The starting design is a 121-residue nanobody set against an RNase H family protein from Clostridium scindens.

Target sequence: MYEIHIFTSVDSANTRKSKKTYQYRLTWKKEVREGTGEIEGTLHEATLQALVEAMRRINQSCKIHIHSGDRYVLNMIDSQLDRWAGNGFRTAKGEPVQSKGLWEELWRLAKGQLIITEKGE

Starting nanobody: QVQLVESGGGLVQAGGSLRLSCAASGYISEDYVLGWFRQAPGKEREGVAAMRWSSWSTLYADSVKGRFTISRDKGKNTVYLQMDSLKPEDTATYYCAAGLSYSLDDEIDQWGQGTQVTVSS

The predicted pose of the binder on its target:
Amino acid sequence: MYEIHIFTSVDSANTRKSKKTYQYRLTWKKEVREGTGEIEGTLHEATLQALVEAMRRINQSCKIHIHSGDRYVLNMIDSQLDRWAGNGFRTAKGEPVQSKGLWEELWRLAKGQLIITEKGE
Amino acid sequence: QVQLVESGGGLVQAGGSLRLSCAASGYISEDYVLGWFRQAPGKEREGVAAMRWSSWSTLYADSVKGRFTISRDKGKNTVYLQMDSLKPEDTATYYCAAGLSYSLDDEIDQWGQGTQVTVSS
């Protein structure tokens, strides 16, 4: 059973929409893959974009450890993502969740993967 | 430390079904991954299925996808493996296992004693 680690970072802790540069790194065994990009968005949108891009590079079922300083995104992955997938990605008031498209894509990519959110430092 | 006790193994004809149970004693941390491994004589122990104790994601070996389903009942502190469409190659000792989800290594803290599953042709 393969094990992959994903590390994400964003160049700013500013939560407001602005230009953000994000990075990700995948590691498994002795292999490293990296990527970077820019997005006009919130901190969480930049984190999600990095995760989505990293997950797209995984082509087999495995145990995935997600390391990110964005605890909100990690908490939503663990506690809310499956509920959102089951209700069409809507809030309790019935409105689309913020960044619905990114959450939908993350859900699609996470199917068949064991997701471990690393909420340490 | 959590203790794990498996039950539900037995002899079954090919095409049949069995449900394994793994009762845990004590508190299971929200960060735990629980799963099933199996070992046939002369073979290495292999992962069969795993799930987050307190989240939604699951992982299956390719050889059992679509036939086996892992689940849990938090109220009974129990993890299950529903095994359908059983084949003679599923014959093995099945072990329940638990480990911390935030470990960088695939570390197993506890193993059950094993329960035998024998599938006759």
């Amino acid at each position: 059973m393969y094990e992959i680690h994903i590390f994400t970072s964003v160049d700013s802790a500013n939560t407001r929409k602005s230009k953000k540069t994000y990075q990700y790194r995948l590691t498994w065994k002795k292999e490293v893959r990296e990527g970077t990009g820019e997005i006009e968005g919130t901190l969480h949108e930049a984190t999600l974009q990095a995760l989505v891009e990293a997950m797209r590079r995984i082509n087999q079922s495995c145990k995935i450890h997600i390391h990110s300083g964005d605890r909100y995104v990690l908490n939503m992955i663990d506690s809310q993502l499956d509920r959102w997938a089951g209700n069409g990605f809507r809030t309790a008031k019935g409105e689309p969740v913020q960044s619905k498209g990114l959450w939908e894509e993350l859900w699609r990519l996470a199917k068949g993967q064991l997701i471990i959110t690393e909420k340490g430092e | 430390q959590v203790q794990l006790v498996e039950s539900g193994g037995g002899l079954v004809q090919a095409g049949g079904s069995l449900r394994l149970s793994c009762a845990a004693s004590g508190y299971i941390s929200e960060d735990y991954v629980l799963g099933w491994f199996r070992q046939a004589p002369g073979k290495e122990r292999e992962g069969v299925a795993a799930m987050r104790w307190s989240s939604w994601s699951t992982l299956y070996a390719d050889s059992v996808k679509g036939r086996f389903t892992i689940s849990r009942d938090k109220g009974k502190n129990t993890v299950y493996l529903q095994m359908d469409s059983l084949k003679p190659e599923d014959t093995a000792t099945y072990y329940c296992a638990a480990g911390l989800s935030y470990s960088l290594d695939d570390e197993i803290d506890q193993w059950g004693q094993g329960t035998q599953v024998t599938v006759s042709s």

Residues are numbered sequentially along each chain, not by an antibody scheme. Every structure and binding outcome here is a computed prediction, not a measurement.

The nanobody's CDR2 loop supplies most of the contacts. Its R52 forms a salt bridge with target D78, while R52, S55, W56 and S57 all hydrogen-bond to the target's backbone. W56 also lies against target helix residues D82, W107 and A110, and L59 nestles among target M1, S61, C62 and L114.

In CDR3, S101 meets target I116, L104 meets target H5, and D106 pairs with target K63. CDR1's V33 rests on target L114, and framework K65 hydrogen-bonds to target S61. Each round mutates the parent, the best nanobody so far.

## Round 1: positions 52 and 58

With R52K+T58S, predicted affinity falls. Lysine keeps the salt bridge to target D78 but loses arginine's hydrogen bond to the backbone of target I115. Position 58 only grazes the target either way, so that lost bond is the likelier cause. The starting design remains the parent.

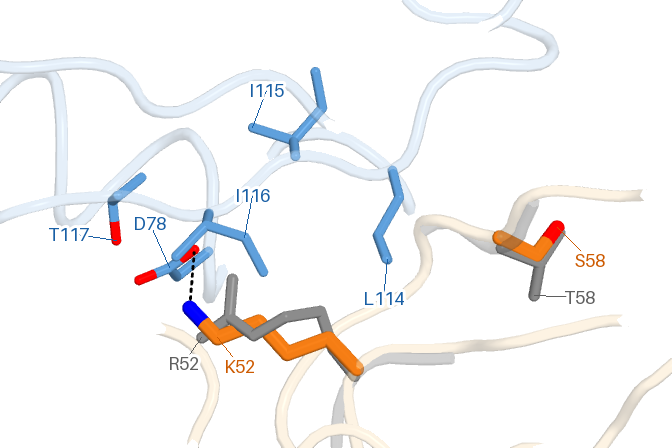
R52K+T58S near target D78 and I115, with old side chains in gray, new ones in orange and target residues in blue. In every panel, a dashed line is a polar contact in that particular model; a bond that most other predictions lack is treated as absent in the text.

## Round 2: positions 52 and 106

R52S+D106Q is predicted to bind more weakly and is dropped. The salt bridges to target D78 and K63 both vanish, as do the bonds from binder R52 and S55 to the target's backbone. Neutral side chains cannot replace those charge pairs, and either mutation could be responsible.

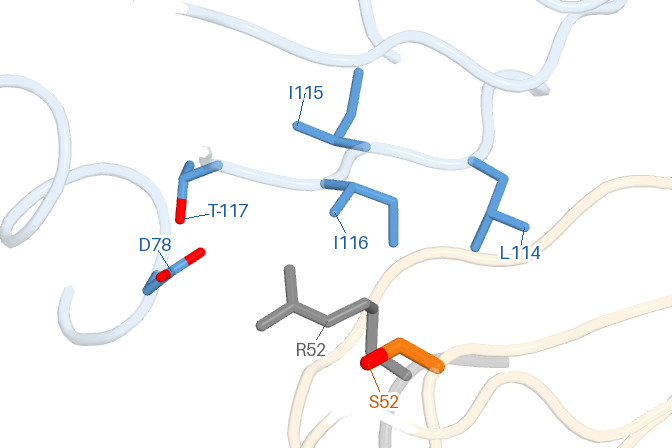
R52S beside target D78, L114 and I115.

## Round 3: positions 101 and 104

Computed binding goes up with S101A+L104Y, which becomes the parent. Alanine sits against target I116 as serine did, and may suit that nonpolar neighbor better. Tyrosine trades leucine's contact with target H5 for a light brush with target E3. The contacts do not clearly explain the gain.

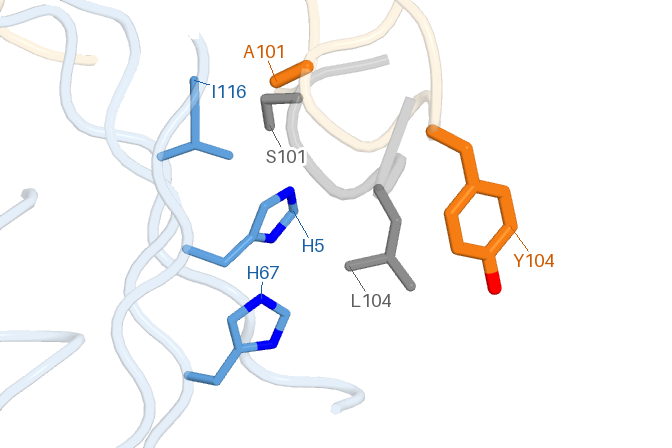
S101A+L104Y with target H5, H67 and I116.

## Round 4: positions 52 and 58

R52K+T58K lowers predicted affinity, so the parent stays. K52 holds on to target D78 but gives up the contact with target L114 and the bond to target I115, while K58 remains peripheral. Arginine's broad, branched tip can engage several partners at once, which lysine's single amine apparently cannot match here.

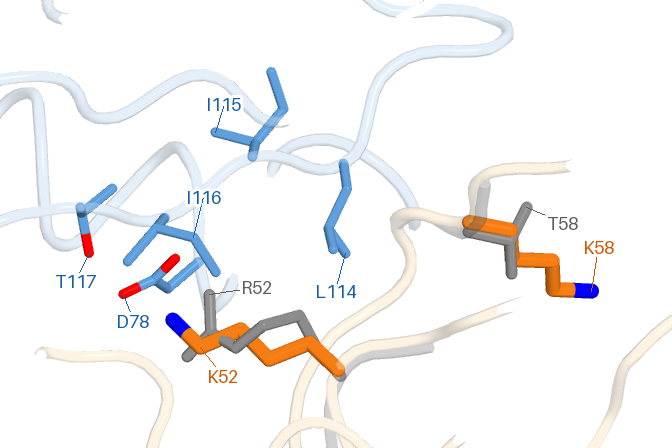
R52K+T58K near target D78, L114 and I115.

## Round 5: positions 55 and 59

For S55T+L59F, computed binding goes down sharply, and neither mutation is kept. Threonine preserves the bond to the backbone of target D78. Phenylalanine, however, loses leucine's contacts with target C62 and L114, and binder R52 also slips off L114. A rigid ring probably fits this spot less well than branched leucine.

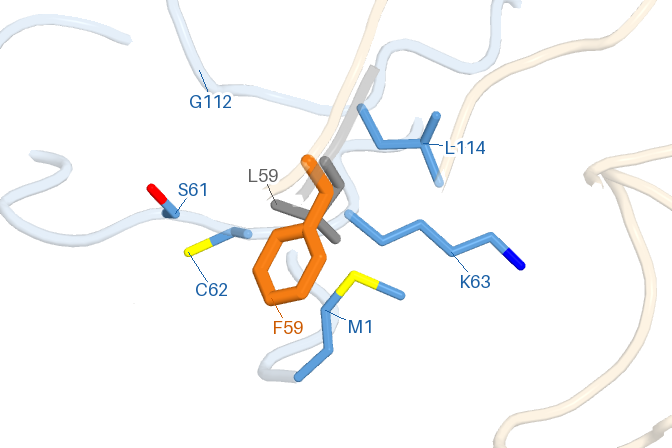
L59F among target M1, S61, C62 and L114.

## Round 6: positions 56 and 57

W56Y+S57F is predicted to bind far more weakly and is discarded. The variant has no reliably modelled placement, so only the old contacts offer clues. In the parent, W56 bonds to the backbone of target I77 and leans on target W107, while S57 bonds to the backbone of target I115. A smaller ring at 56 or crowding at 57 could disrupt that arrangement.

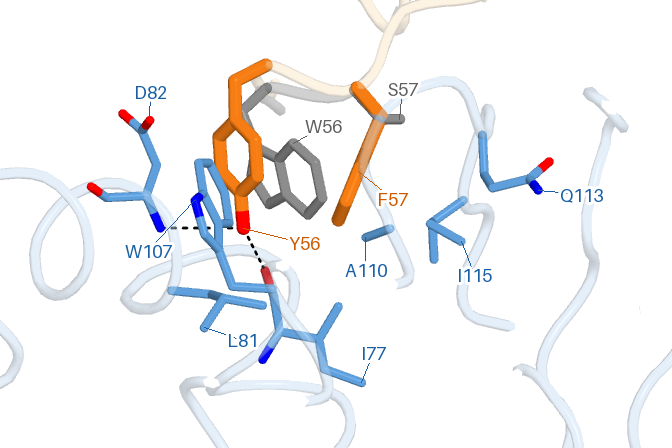
W56Y+S57F with target I77, W107 and I115.

## Round 7: positions 55 and 102

S55R+Y102Q leaves predicted affinity about level, and the parent is retained. R55 touches target D78 without serine's hydrogen bond. Q102 keeps tyrosine's contact with target E118, reaches target I116 and bonds to the backbone of target T117. Target K63 gains bonds to the CDR3 backbone but loses its salt bridge with binder D106. These gains and losses may simply cancel.

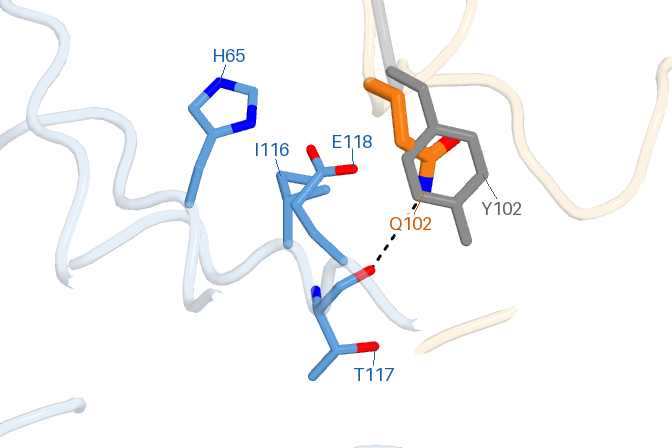
Y102Q beside target I116, T117 and E118.

## Round 8: positions 55 and 106

With S55N+D106N, predicted affinity falls steeply, and the parent stands. N55 still hydrogen-bonds to target D78, though no longer to its backbone. N106 bonds to target E3 and K63, relieving a like-charge pairing with the first but sacrificing the salt bridge to the second. Binder R52 also loses target L114. The new bonds seem poor substitutes, though the two mutations cannot be judged separately.

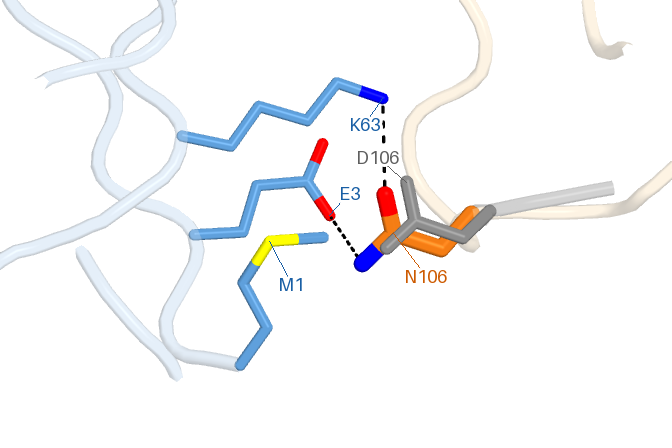
D106N with target M1, E3 and K63.

## Round 9: positions 52 and 58

R52K+T58I sends computed binding far down and is set aside. This time K52 retains only its contact with target I116, losing even the salt bridge to target D78, which may explain a larger drop than in the earlier lysine variants. I58, like threonine, merely skims the surface.

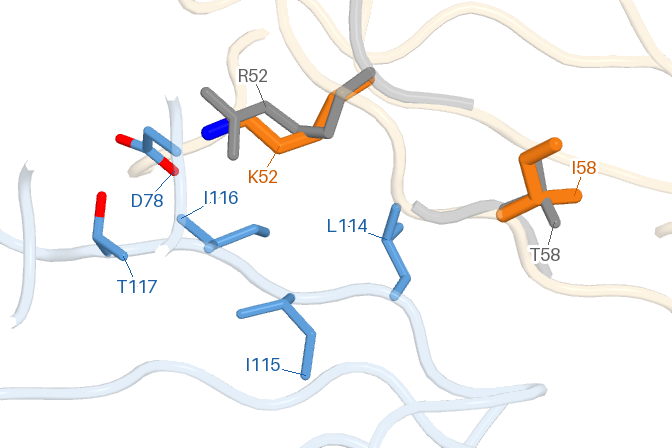
R52K+T58I near target D78 and I116.

## Round 10: positions 52 and 58

R52E+T58F is predicted to bind much more weakly, leaving the parent in place. No dependable binding geometry emerges. Glutamate would put a negative charge where arginine paired with target D78, so repulsion is a plausible cause, although the bulk of F58 may contribute.

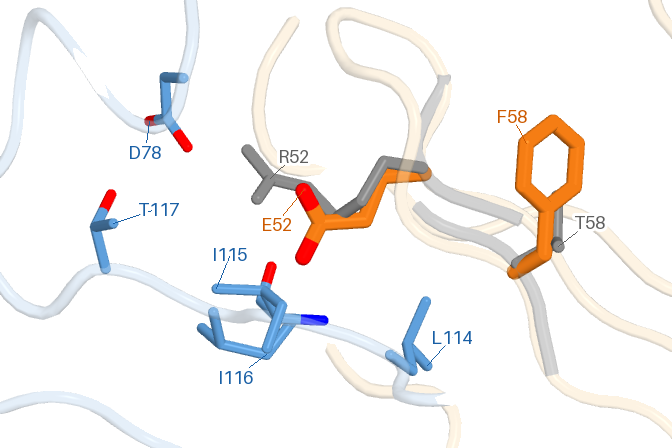
R52E+T58F laid onto the parent's pose, near target D78, L114 and I115.

## Round 11: positions 59 and 104

Predicted affinity falls a long way with L59G+Y104K, so the pair is dropped. Lacking a side chain, G59 scarcely reaches target M1 and L114, and binder R52 loses L114 too. K104 finds no lasting partner where tyrosine had brushed target E3. Emptying leucine's niche is probably the greater cost.

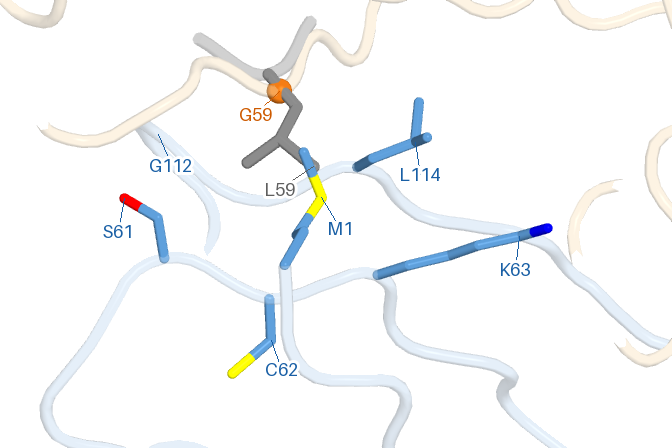
L59G among target M1, S61, C62 and L114.

## Round 12: positions 100 and 103

L100K+S103A is predicted to bind more tightly and takes over as the parent. The old residues hardly engaged the target. K100 now only grazes target K63, but the backbones of binder A101 and A103 both hydrogen-bond to it, and binder Y104 settles against target E3.

Binder D106 leaves both its salt bridge with target K63 and its unfavorable spot near target E3, while binder D105 moves close to that same acid. This suggests that the loop reseats as a whole, and neither mutation can be credited alone.

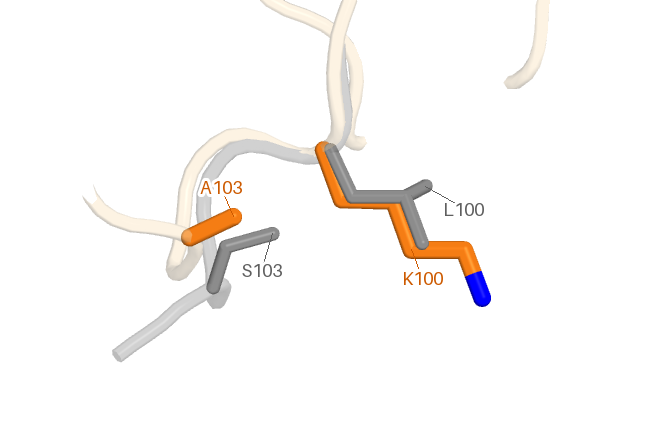
L100K+S103A, with no target residue close enough to be drawn.

## Round 13: positions 56 and 106

With W56S+D106N, computed binding goes down heavily, and the parent is unchanged. The variant cannot be placed with confidence. D106 has no stable contact in this parent, so suspicion falls on position 56, where serine is too small to cover target D82, W107 and I115.

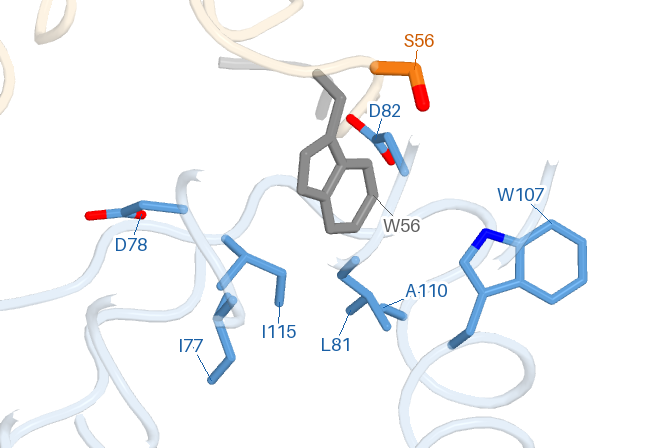
W56S with target I77, D82, W107 and I115.

## Round 14: positions 56 and 58

W56S+T58S brings a large fall in predicted affinity and is not kept. Again the binding geometry is uncertain. T58 sits at the fringe of the parent's interface, and the mutation shared with the previous round points to the missing tryptophan as the likely cause.

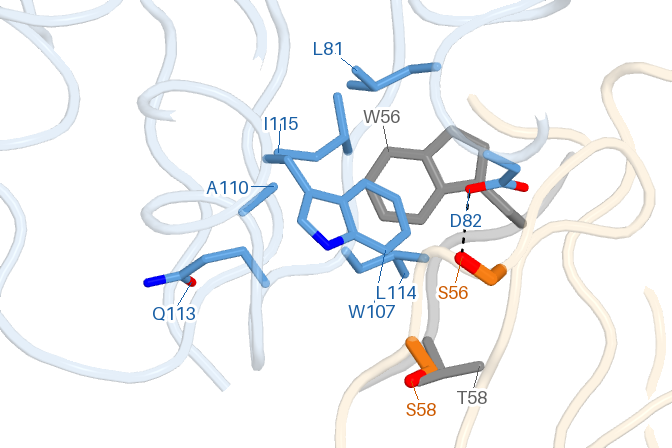
W56S+T58S near target D82, W107 and L114.

## Round 15: positions 58 and 59

T58N+L59F is predicted to bind far more weakly, so the parent holds. There is no trustworthy model of the new contacts. Both variants carrying F59 fare badly, consistent with a preference for leucine beside target C62 and L114, though an effect of N58 cannot be excluded.

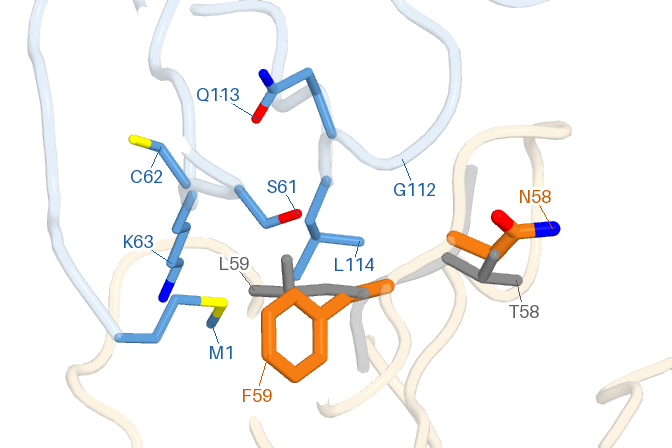
T58N+L59F with target M1, S61, C62 and L114.

## The resulting design

The best design comes from round 12 and carries L100K+S101A+S103A+L104Y, all in CDR3. It is predicted to bind far more tightly than the start, with a confidently modelled interface.

Final nanobody: QVQLVESGGGLVQAGGSLRLSCAASGYISEDYVLGWFRQAPGKEREGVAAMRWSSWSTLYADSVKGRFTISRDKGKNTVYLQMDSLKPEDTATYYCAAGKAYAYDDEIDQWGQGTQVTVSS

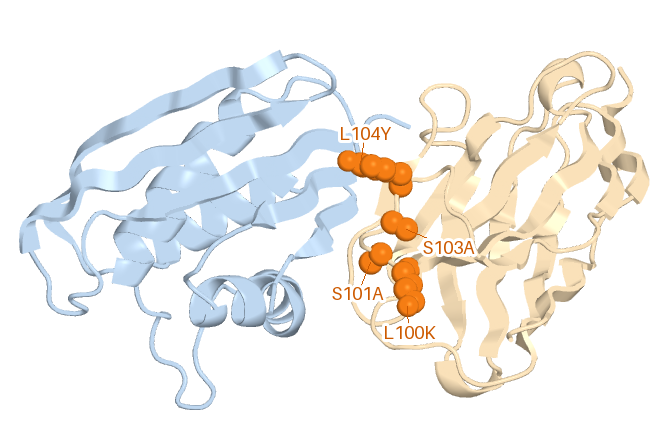
The whole final complex, with the target in pale blue, the binder in pale orange and side chains that differ from the start as orange spheres.

## What this target wants

Mutations always came in pairs, so preferences at single positions are inferences. The predictions favor keeping the binder's CDR2 core: arginine at 52 to bridge target D78 and the I115 backbone, tryptophan at 56 to cover the helical patch around target W107, and leucine at 59 to fit between target M1, C62 and L114. Small serines at 55 and 57 complete the hydrogen bonding to the target's backbone.

CDR3 has more room for change. There the predictions favor alanines at 101 and 103, whose backbones bond to target K63, together with K100 and Y104. The salt bridge from binder D106 appears dispensable in that arrangement.

The computed results argue against replacing binder R52, even with lysine, shrinking W56, adding bulk at 57, or putting either phenylalanine or glycine at 59.